Nanobody replacements against bacterial ribosomal protein bS18

Target, small ribosomal subunit protein bS18: MNKKSGRDSGLAMPKRRKSDPLVAAKIEFVDYKDVNLLRKFLSESGKILPARITGTSRTNQRMITKAIKRARAIGLLPFSGNS

Starting nanobody: QVQLVETGGGLVQAGGSLRLSCAASGRTISRYIMAWFRQAPGTEREFVALIESSGSTLYADSVKGRFVISRDNDKNMAYLQMNSLKSEDTAIYYCGAMLDDDDDGSSSGYQWKYWGQGTQVTVSS

The predicted pose of the binder on its target:
């Protein structure tokens, strides 16, 4: 039982894949002060969500991670874990 | 372990200037983000400025254009040049240090872990 359960019914089905949320929103530059945007990339415990969870590209994941770290550093977002 | 000591505080008239220094010991600051925070009585400690290990800087909107943060890794020092001082700049100023790493922020060491004792800045009108 190790087969993919994907199925192709003989029609070209639209591919379902997560799209990069920044591309979808046409955001090219992330403002580290935009806490509402940044929170979309955090778990309930405040950890940065992996790119595979959010669909974020590698380049955009690095940009989001840097913005979150800056926001944490200046006090706009909490650090993950015990604080 | 990093130990931080602030100096340079004092009394100054509005419009004047002061330069704060933060001397670090125990470890070189070359891999650390260095920052200044301030706290007035009855308020929370607030961010003033930071300088990343790369030399990149960020400033609070209330001080942008008036304050300049810098670092000298060879002397293990960080500095805050404060110009055009206003009465609302009156506070205890604290130097802070945090390791500047590239991980996803899950490390328990990624937070403001080291603080100085603070230096008082008083701006009279």
């Amino acid at each position: 039982m190790n087969k993919k359960s994907g199925r192709d019914s003989g029609l070209a089905m639209p591919k379902r894949r997560k799209s990069d949320p920044l591309v979808a929103a046409k955001i090219e530059f992330v403002d580290y002060k935009d806490v509402n945007l940044l929170r979309k990339f955090l778990s309930e415990s405040g950890k940065i969500l992996p790119a595979r969870i959010t669909g974020t590209s590698r380049t955009n994941q690095r940009m989001i991670t840097k913005a979150i770290k800056r926001a944490r550093a200046i006090g706009l977002l909490p650090f993950s874990g015990n604080s | 372990q990093v130990q931080l000591v602030e100096t340079g505080g004092g009394l100054v008239q509005a419009g004047g200037s002061l330069r704060l220094s933060c001397a670090a010991s125990g470890r070189t600051i070359s891999r650390y983000i260095m920052a200044w925070f301030r706290q007035a009585p009855g308020t929370e400690r607030e961010f003033v400025a930071l300088i990343e290990s790369s030399g990149s800087t960020l400033y609070a909107d209330s001080v942008k254009g008036r304050f300049v943060i810098s670092r000298d890794n060879d002397k293990n020092m960080a500095y805050l040049q404060m110009n055009s001082l206003k009465s609302e700049d009156t506070a205890i100023y604290y130097c802070g240090a945090m390791l500047d790493d590239d991980d996803d922020g899950s490390s328990s060491g990624y937070q403001w872990k080291y603080w100085g004792q603070g230096t008082q800045v008083t701006v009279s009108s």

The site comprises a helical stretch of the target, including basic Lys69, Arg70 and Arg72 and nonpolar Ala73 and Ile74, plus loop residues such as Tyr32, Lys33, Lys47, Ile48 and Phe79. All structures and binding effects here are computed predictions, not measurements.

Numbering runs sequentially along each chain, without an antibody scheme. Replacements are always in the binder, and each variant is compared with the parent, the best design so far.

1. Can S106N be regarded as beneficial for engaging the target? Prediction: Yes, it is beneficial. In CDR3, Ser106 has no lasting contact, whereas Asn106 rests against target Lys47 and Ile48 and hydrogen-bonds to the Ile48 backbone. The longer amide probably anchors the loop, since binder Gly105 also gains a backbone hydrogen bond to target Arg72. This variant becomes the parent.

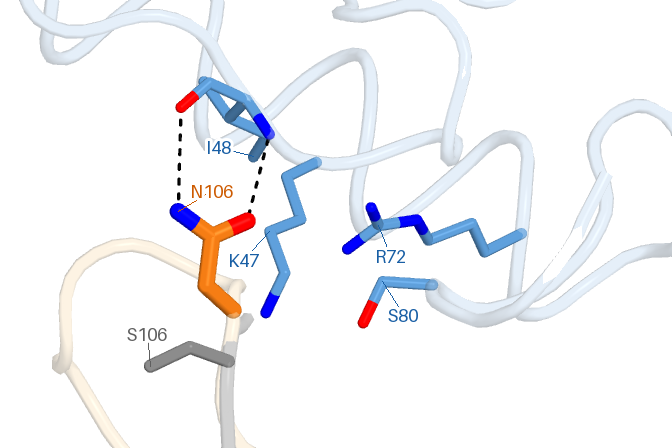
S106N near target Lys47, Ile48 and Arg72, with the old side chain gray, the new one orange and target residues blue. Here and below, any dashes link polar atoms that lie close in one sampled model; the discussion ignores those that don't recur across predictions.

2. What happens to binding if we go with I33F and L58V? Prediction: It improves. In CDR1, Phe33 reaches target Ala73, which Ile33 does not. In CDR2, Val58 keeps leucine's contacts with target Tyr32 and Arg70 and adds Ile74. Binder Leu50 now meets Ala73 and Ile74, while target Lys69 trades its salt bridge from binder Asp101 to Asp100 and loses its bond to Asp103. Fuller nonpolar coverage may explain the gain, though neither replacement is isolated. Both carry forward.

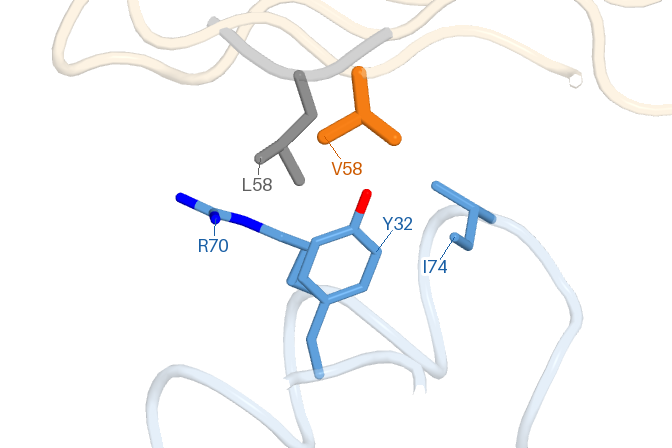
L58V beside target Tyr32, Arg70 and Ile74.

3. Where does G105R stand relative to the parent? Prediction: Behind it. Gly105's backbone bond to target Arg72 disappears, as does binder Asn106's bond to Ile48, and Arg105 finds no stable partner. A bulky cation plausibly fits poorly near this basic surface.

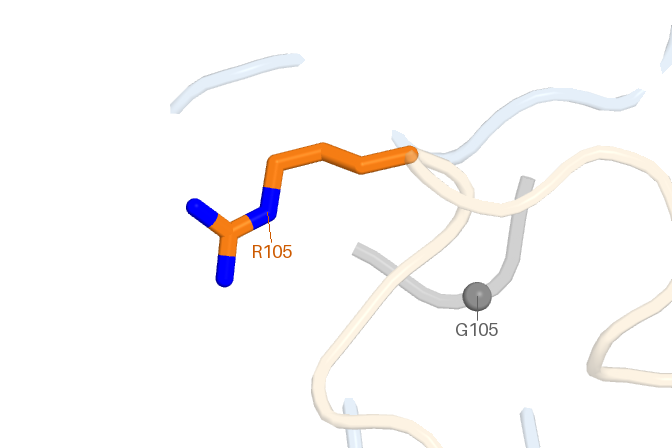
G105R, with the old binder overlaid on the new pose and no target residue near enough to draw.

4. Are M98V and D101W beneficial together? Prediction: No, they are highly detrimental. In the parent's CDR3, Met98 lies against target Ala73 and Phe79, and Asp101's backbone bonds to Lys69. The variant cannot be placed reliably. Valine may be too short or tryptophan too bulky, but their effects cannot be separated.

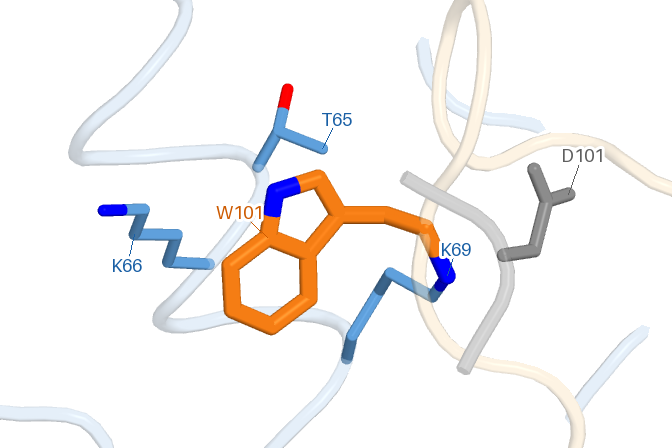
D101W near target Thr65, Lys66 and Lys69.

5. What happens with V58E and D100E? Prediction: Binding gets much weaker. No dependable binding arrangement emerges. Glutamate puts charge where Val58 meets target Tyr32, Arg70 and Ile74, a likely cost, though lengthening Asp100 could also disturb its salt bridge with target Lys69.

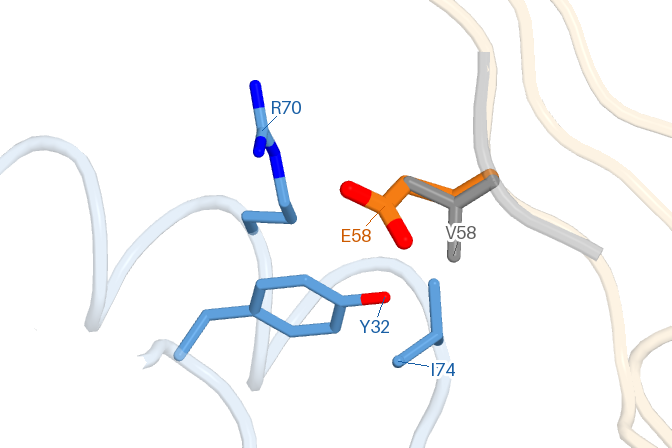
V58E overlaid on the earlier design's pose, beside target Tyr32, Arg70 and Ile74.

6. Where does the variant with M98E and W112Y stand? Prediction: Far behind the parent. Met98 and CDR3's Trp112 both cover target Ala73 and Phe79, and Trp112 hydrogen-bonds to the Ala73 backbone. The variant's placement is uncertain. A charge and a smaller ring could each spoil this nonpolar patch.

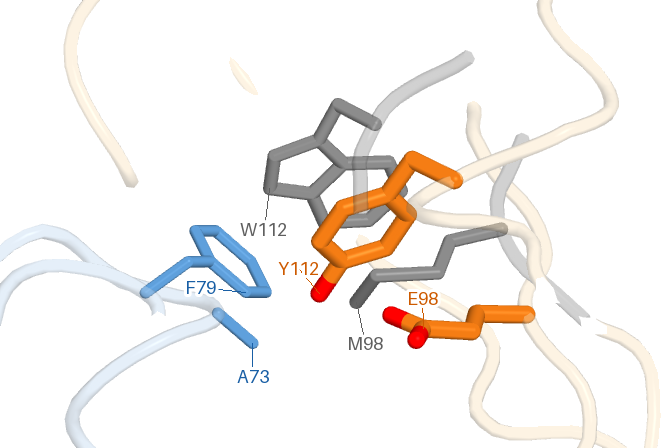
M98E and W112Y beside target Ala73 and Phe79.

7. Do D100Y and G105N help engage the target? Prediction: No, the pair is detrimental. Tyr100 leans on target Lys69 but cannot form aspartate's salt bridge. Asn105 keeps glycine's backbone bond to Arg72 and adds contact with Ile48. The lost charge pairing is a plausible cause, although it is not isolated.

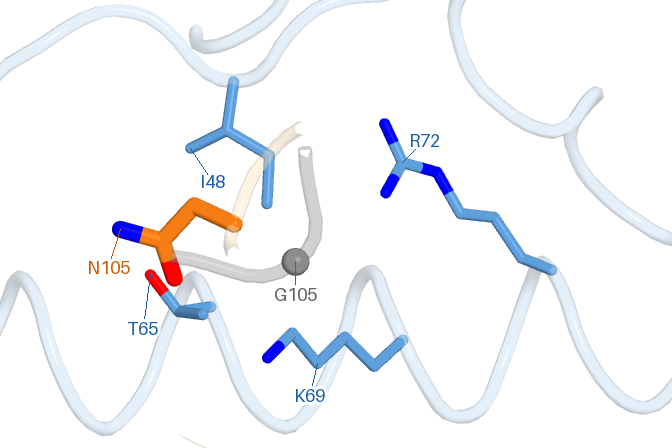
G105N among target Ile48, Thr65, Lys69 and Arg72.

8. What does E52D do to binding? Prediction: It weakens it greatly. CDR2's Asp52 preserves glutamate's salt bridge with target Arg70, yet binder Phe33 loses Ala73, and Leu50 loses both Ala73 and Ile74. The shorter acid may hold its partner only by shifting the binder, so reach seems to matter alongside charge.

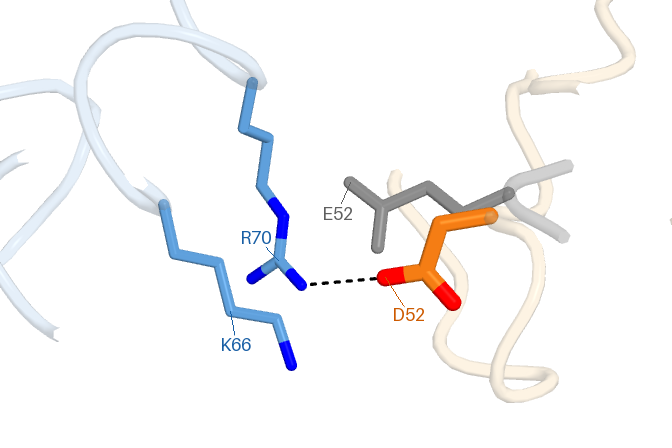
E52D near target Lys66 and Arg70.

9. How does W112L compare with the parent? Prediction: It falls far behind. Leu112 retains none of tryptophan's contacts with target Ala73 and Phe79. Binder Phe33 and Phe37 pick up Lys69 and Ile74, respectively, but Val58 loses Ile74 and Tyr110 loses Lys69. The indole, both broad and able to donate a hydrogen bond, apparently positions much of the interface.

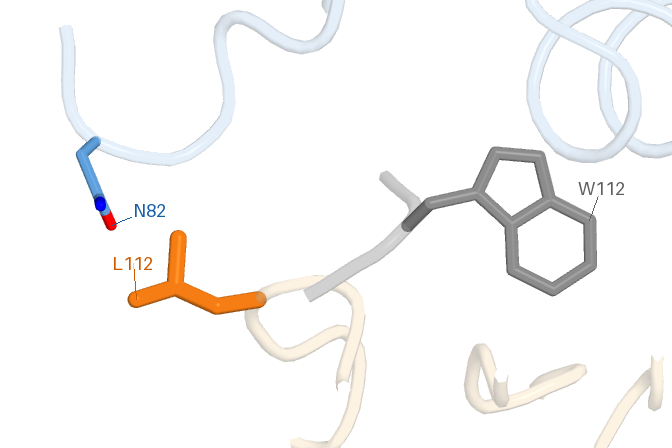
W112L near target Asn82, with the old binder overlaid on the new pose.

10. Can D100S with N106H be considered beneficial? Prediction: No, it is detrimental. Ser100 only grazes target Lys69, replacing a salt bridge, and His106 gives up asparagine's hold on Lys47 and Ile48. Hydrogen bonds from binder Gly105 to Arg72 and Tyr110 to Lys69 also vanish. Either replacement could be loosening CDR3.

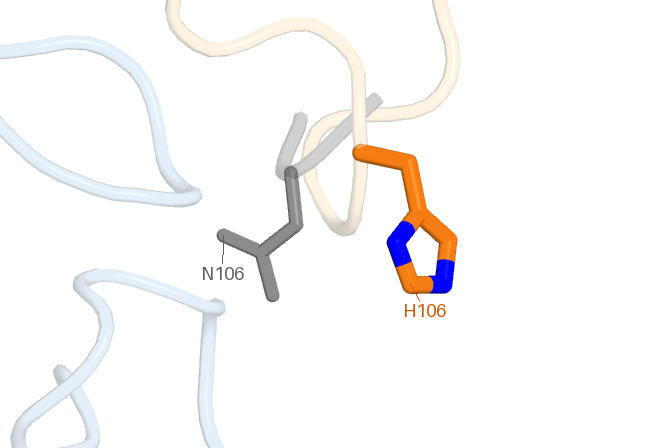
N106H, with the old binder overlaid on the new pose and no target residue within drawing range.

11. What happens if we go with Y110W and Q111R? Prediction: Binding is roughly unchanged. In CDR3, Trp110 keeps tyrosine's contact with target Lys69 and Phe79 but lacks its bond to the Lys69 backbone. Arg111 touches Phe79, as glutamine does, and adds hydrogen bonds to target Ser83. Gains and losses may cancel, or both may be minor. The parent stays.

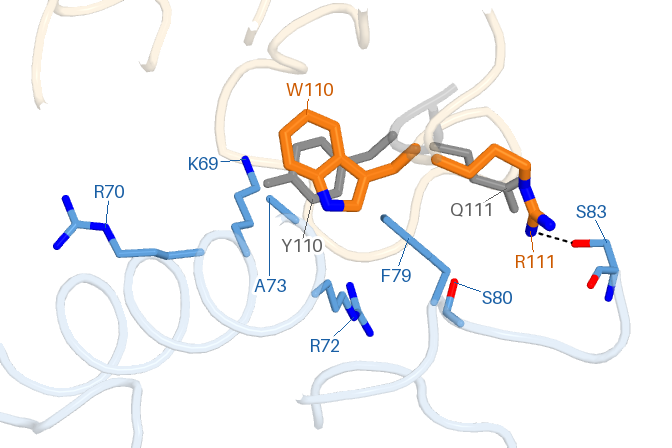
Y110W and Q111R near target Lys69, Phe79 and Ser83.

12. Where does Y110L stand? Prediction: About level with the parent, which is retained. Leu110 loses tyrosine's contacts with target Lys69 and only brushes Phe79. The contacts do not explain this tolerance, but it suggests that tyrosine's hydrogen bond is dispensable.

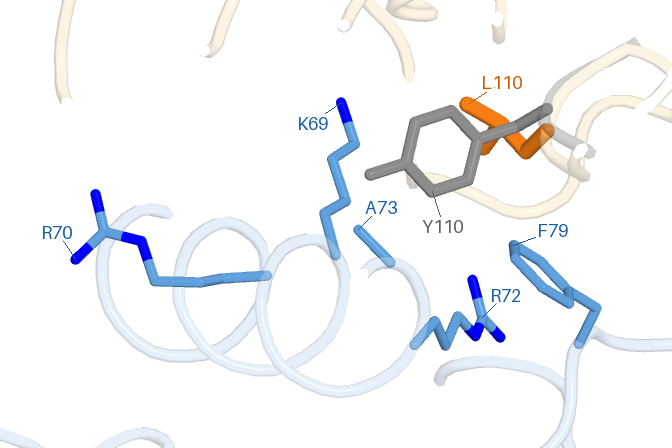
Y110L near target Lys69, Ala73 and Phe79.

13. Is M98R beneficial? Prediction: No, it is strongly detrimental. Arg98 still meets target Phe79 but loses Ala73. Binder Phe33 also loses Ala73, Leu50 loses Ile74, and Tyr110 loses its bond to Lys69. Methionine's flexible, uncharged chain probably suits this nonpolar spot, consistent with the setbacks in variants carrying valine or glutamate here.

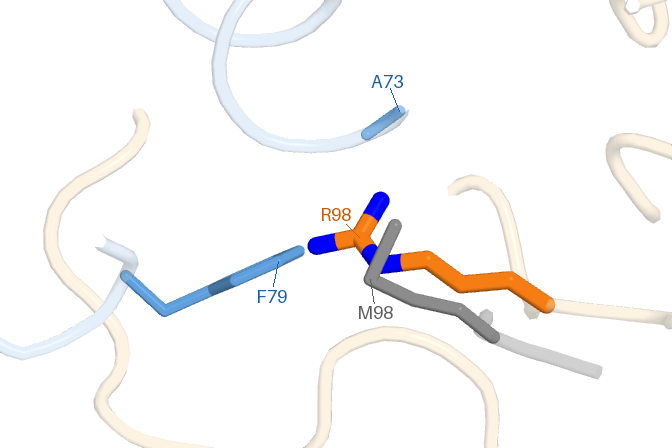
M98R beside target Ala73 and Phe79.

14. What happens to binding with D101E? Prediction: Nothing much changes. Both acids bond to target Lys69 through their backbone, which likely makes the extra side-chain length unimportant. Asp101 is kept.

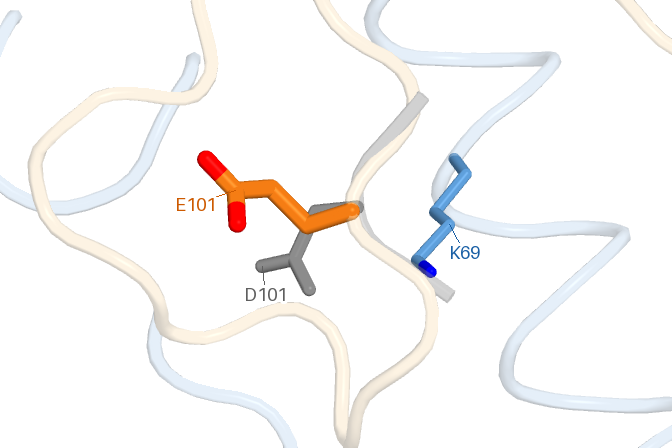
D101E beside target Lys69.

15. Where do D100H and N106S leave the variant? Prediction: Far behind the parent. No trustworthy pose results. The replacements remove the acid that pairs with target Lys69 and the amide that holds Lys47 and Ile48. Undoing variant 1 probably contributes, but histidine's share is unknown.

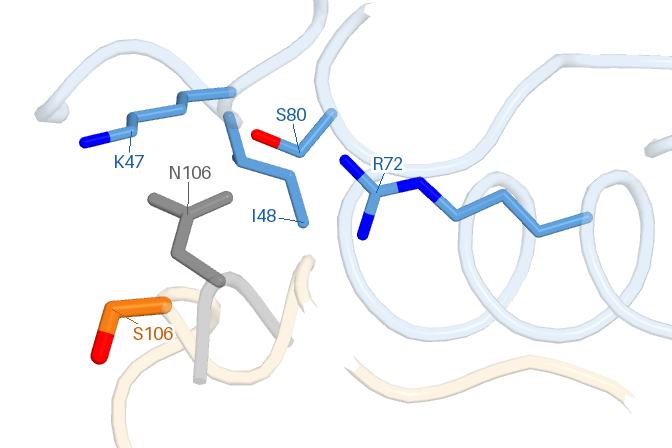
N106S near target Lys47, Ile48 and Arg72.

16. Can Y110F be regarded as beneficial? Prediction: Yes, it is. Phe110 stays against target Lys69 and Phe79 without tyrosine's hydrogen bond, and binder Asp102 gains a backbone bond to Lys69. Since leucine and tryptophan (the latter alongside Q111R) bring no gain, a plain phenyl ring may fit best, with no hydroxyl to accommodate. Phe110 carries forward.

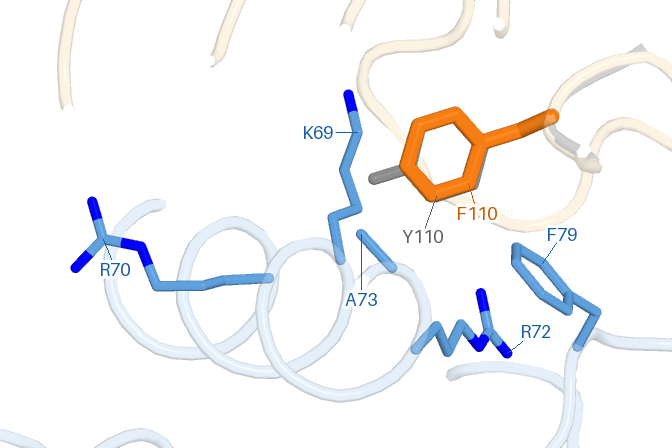
Y110F near target Lys69, Arg72 and Phe79.

17. What happens if we go with R31N and D102K? Prediction: Binding improves. Neither Arg31 nor Asn31 in CDR1 contacts the target consistently, and Lys102 in CDR3 loses aspartate's backbone bond to target Lys69 without finding another partner. The contacts leave this gain unexplained, and neither replacement can be credited alone. Both are kept.

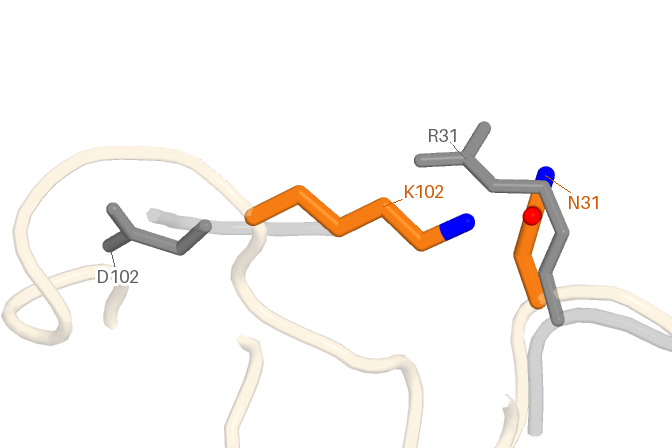
R31N and D102K, with no target residue close enough to draw.

The best design overall is variant 17, combining R31N, I33F, L58V, D102K, S106N and Y110F. It has a confidently modelled interface and is predicted to bind far better than the starting nanobody.

Final sequence: QVQLVETGGGLVQAGGSLRLSCAASGRTISNYFMAWFRQAPGTEREFVALIESSGSTVYADSVKGRFVISRDNDKNMAYLQMNSLKSEDTAIYYCGAMLDDKDDGNSSGFQWKYWGQGTQVTVSS

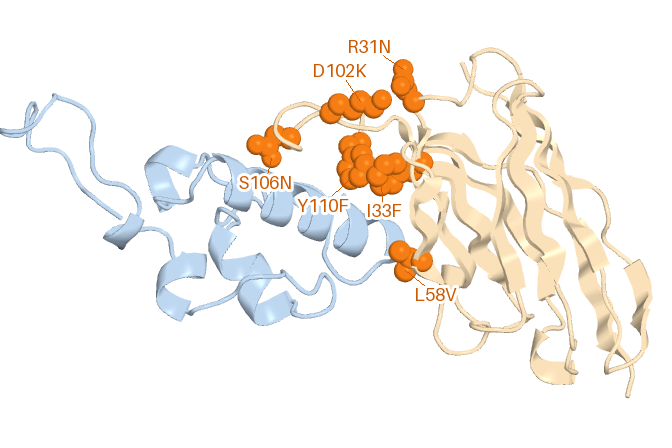
The final complex, with the target pale blue, the binder pale orange and side chains that differ from the start as orange spheres.

For this target, the predictions favor nonpolar coverage of Ala73, Ile74 and Phe79. Binder Met98 and Trp112 appear central, supported by Phe33, Phe47, Leu50, Val58 and Phe110. Around that patch, they favor acids of suitable reach: Glu52 for target Arg70, Asp100 for Lys69 and, though never varied, framework Asp61 for Lys33. Asp100 is only replaced in pairs, so its individual importance is inferred. Binder Gly105 and Asn106 secure the edge through hydrogen bonds to target Arg72 and the Ile48 backbone.

The predictions argue against charge at binder position 98 and probably 58, a smaller side chain at 112, a shorter acid at 52 and arginine at 105. Position 101 accepts either acid, and 110 tolerates several hydrophobic side chains while favoring phenylalanine.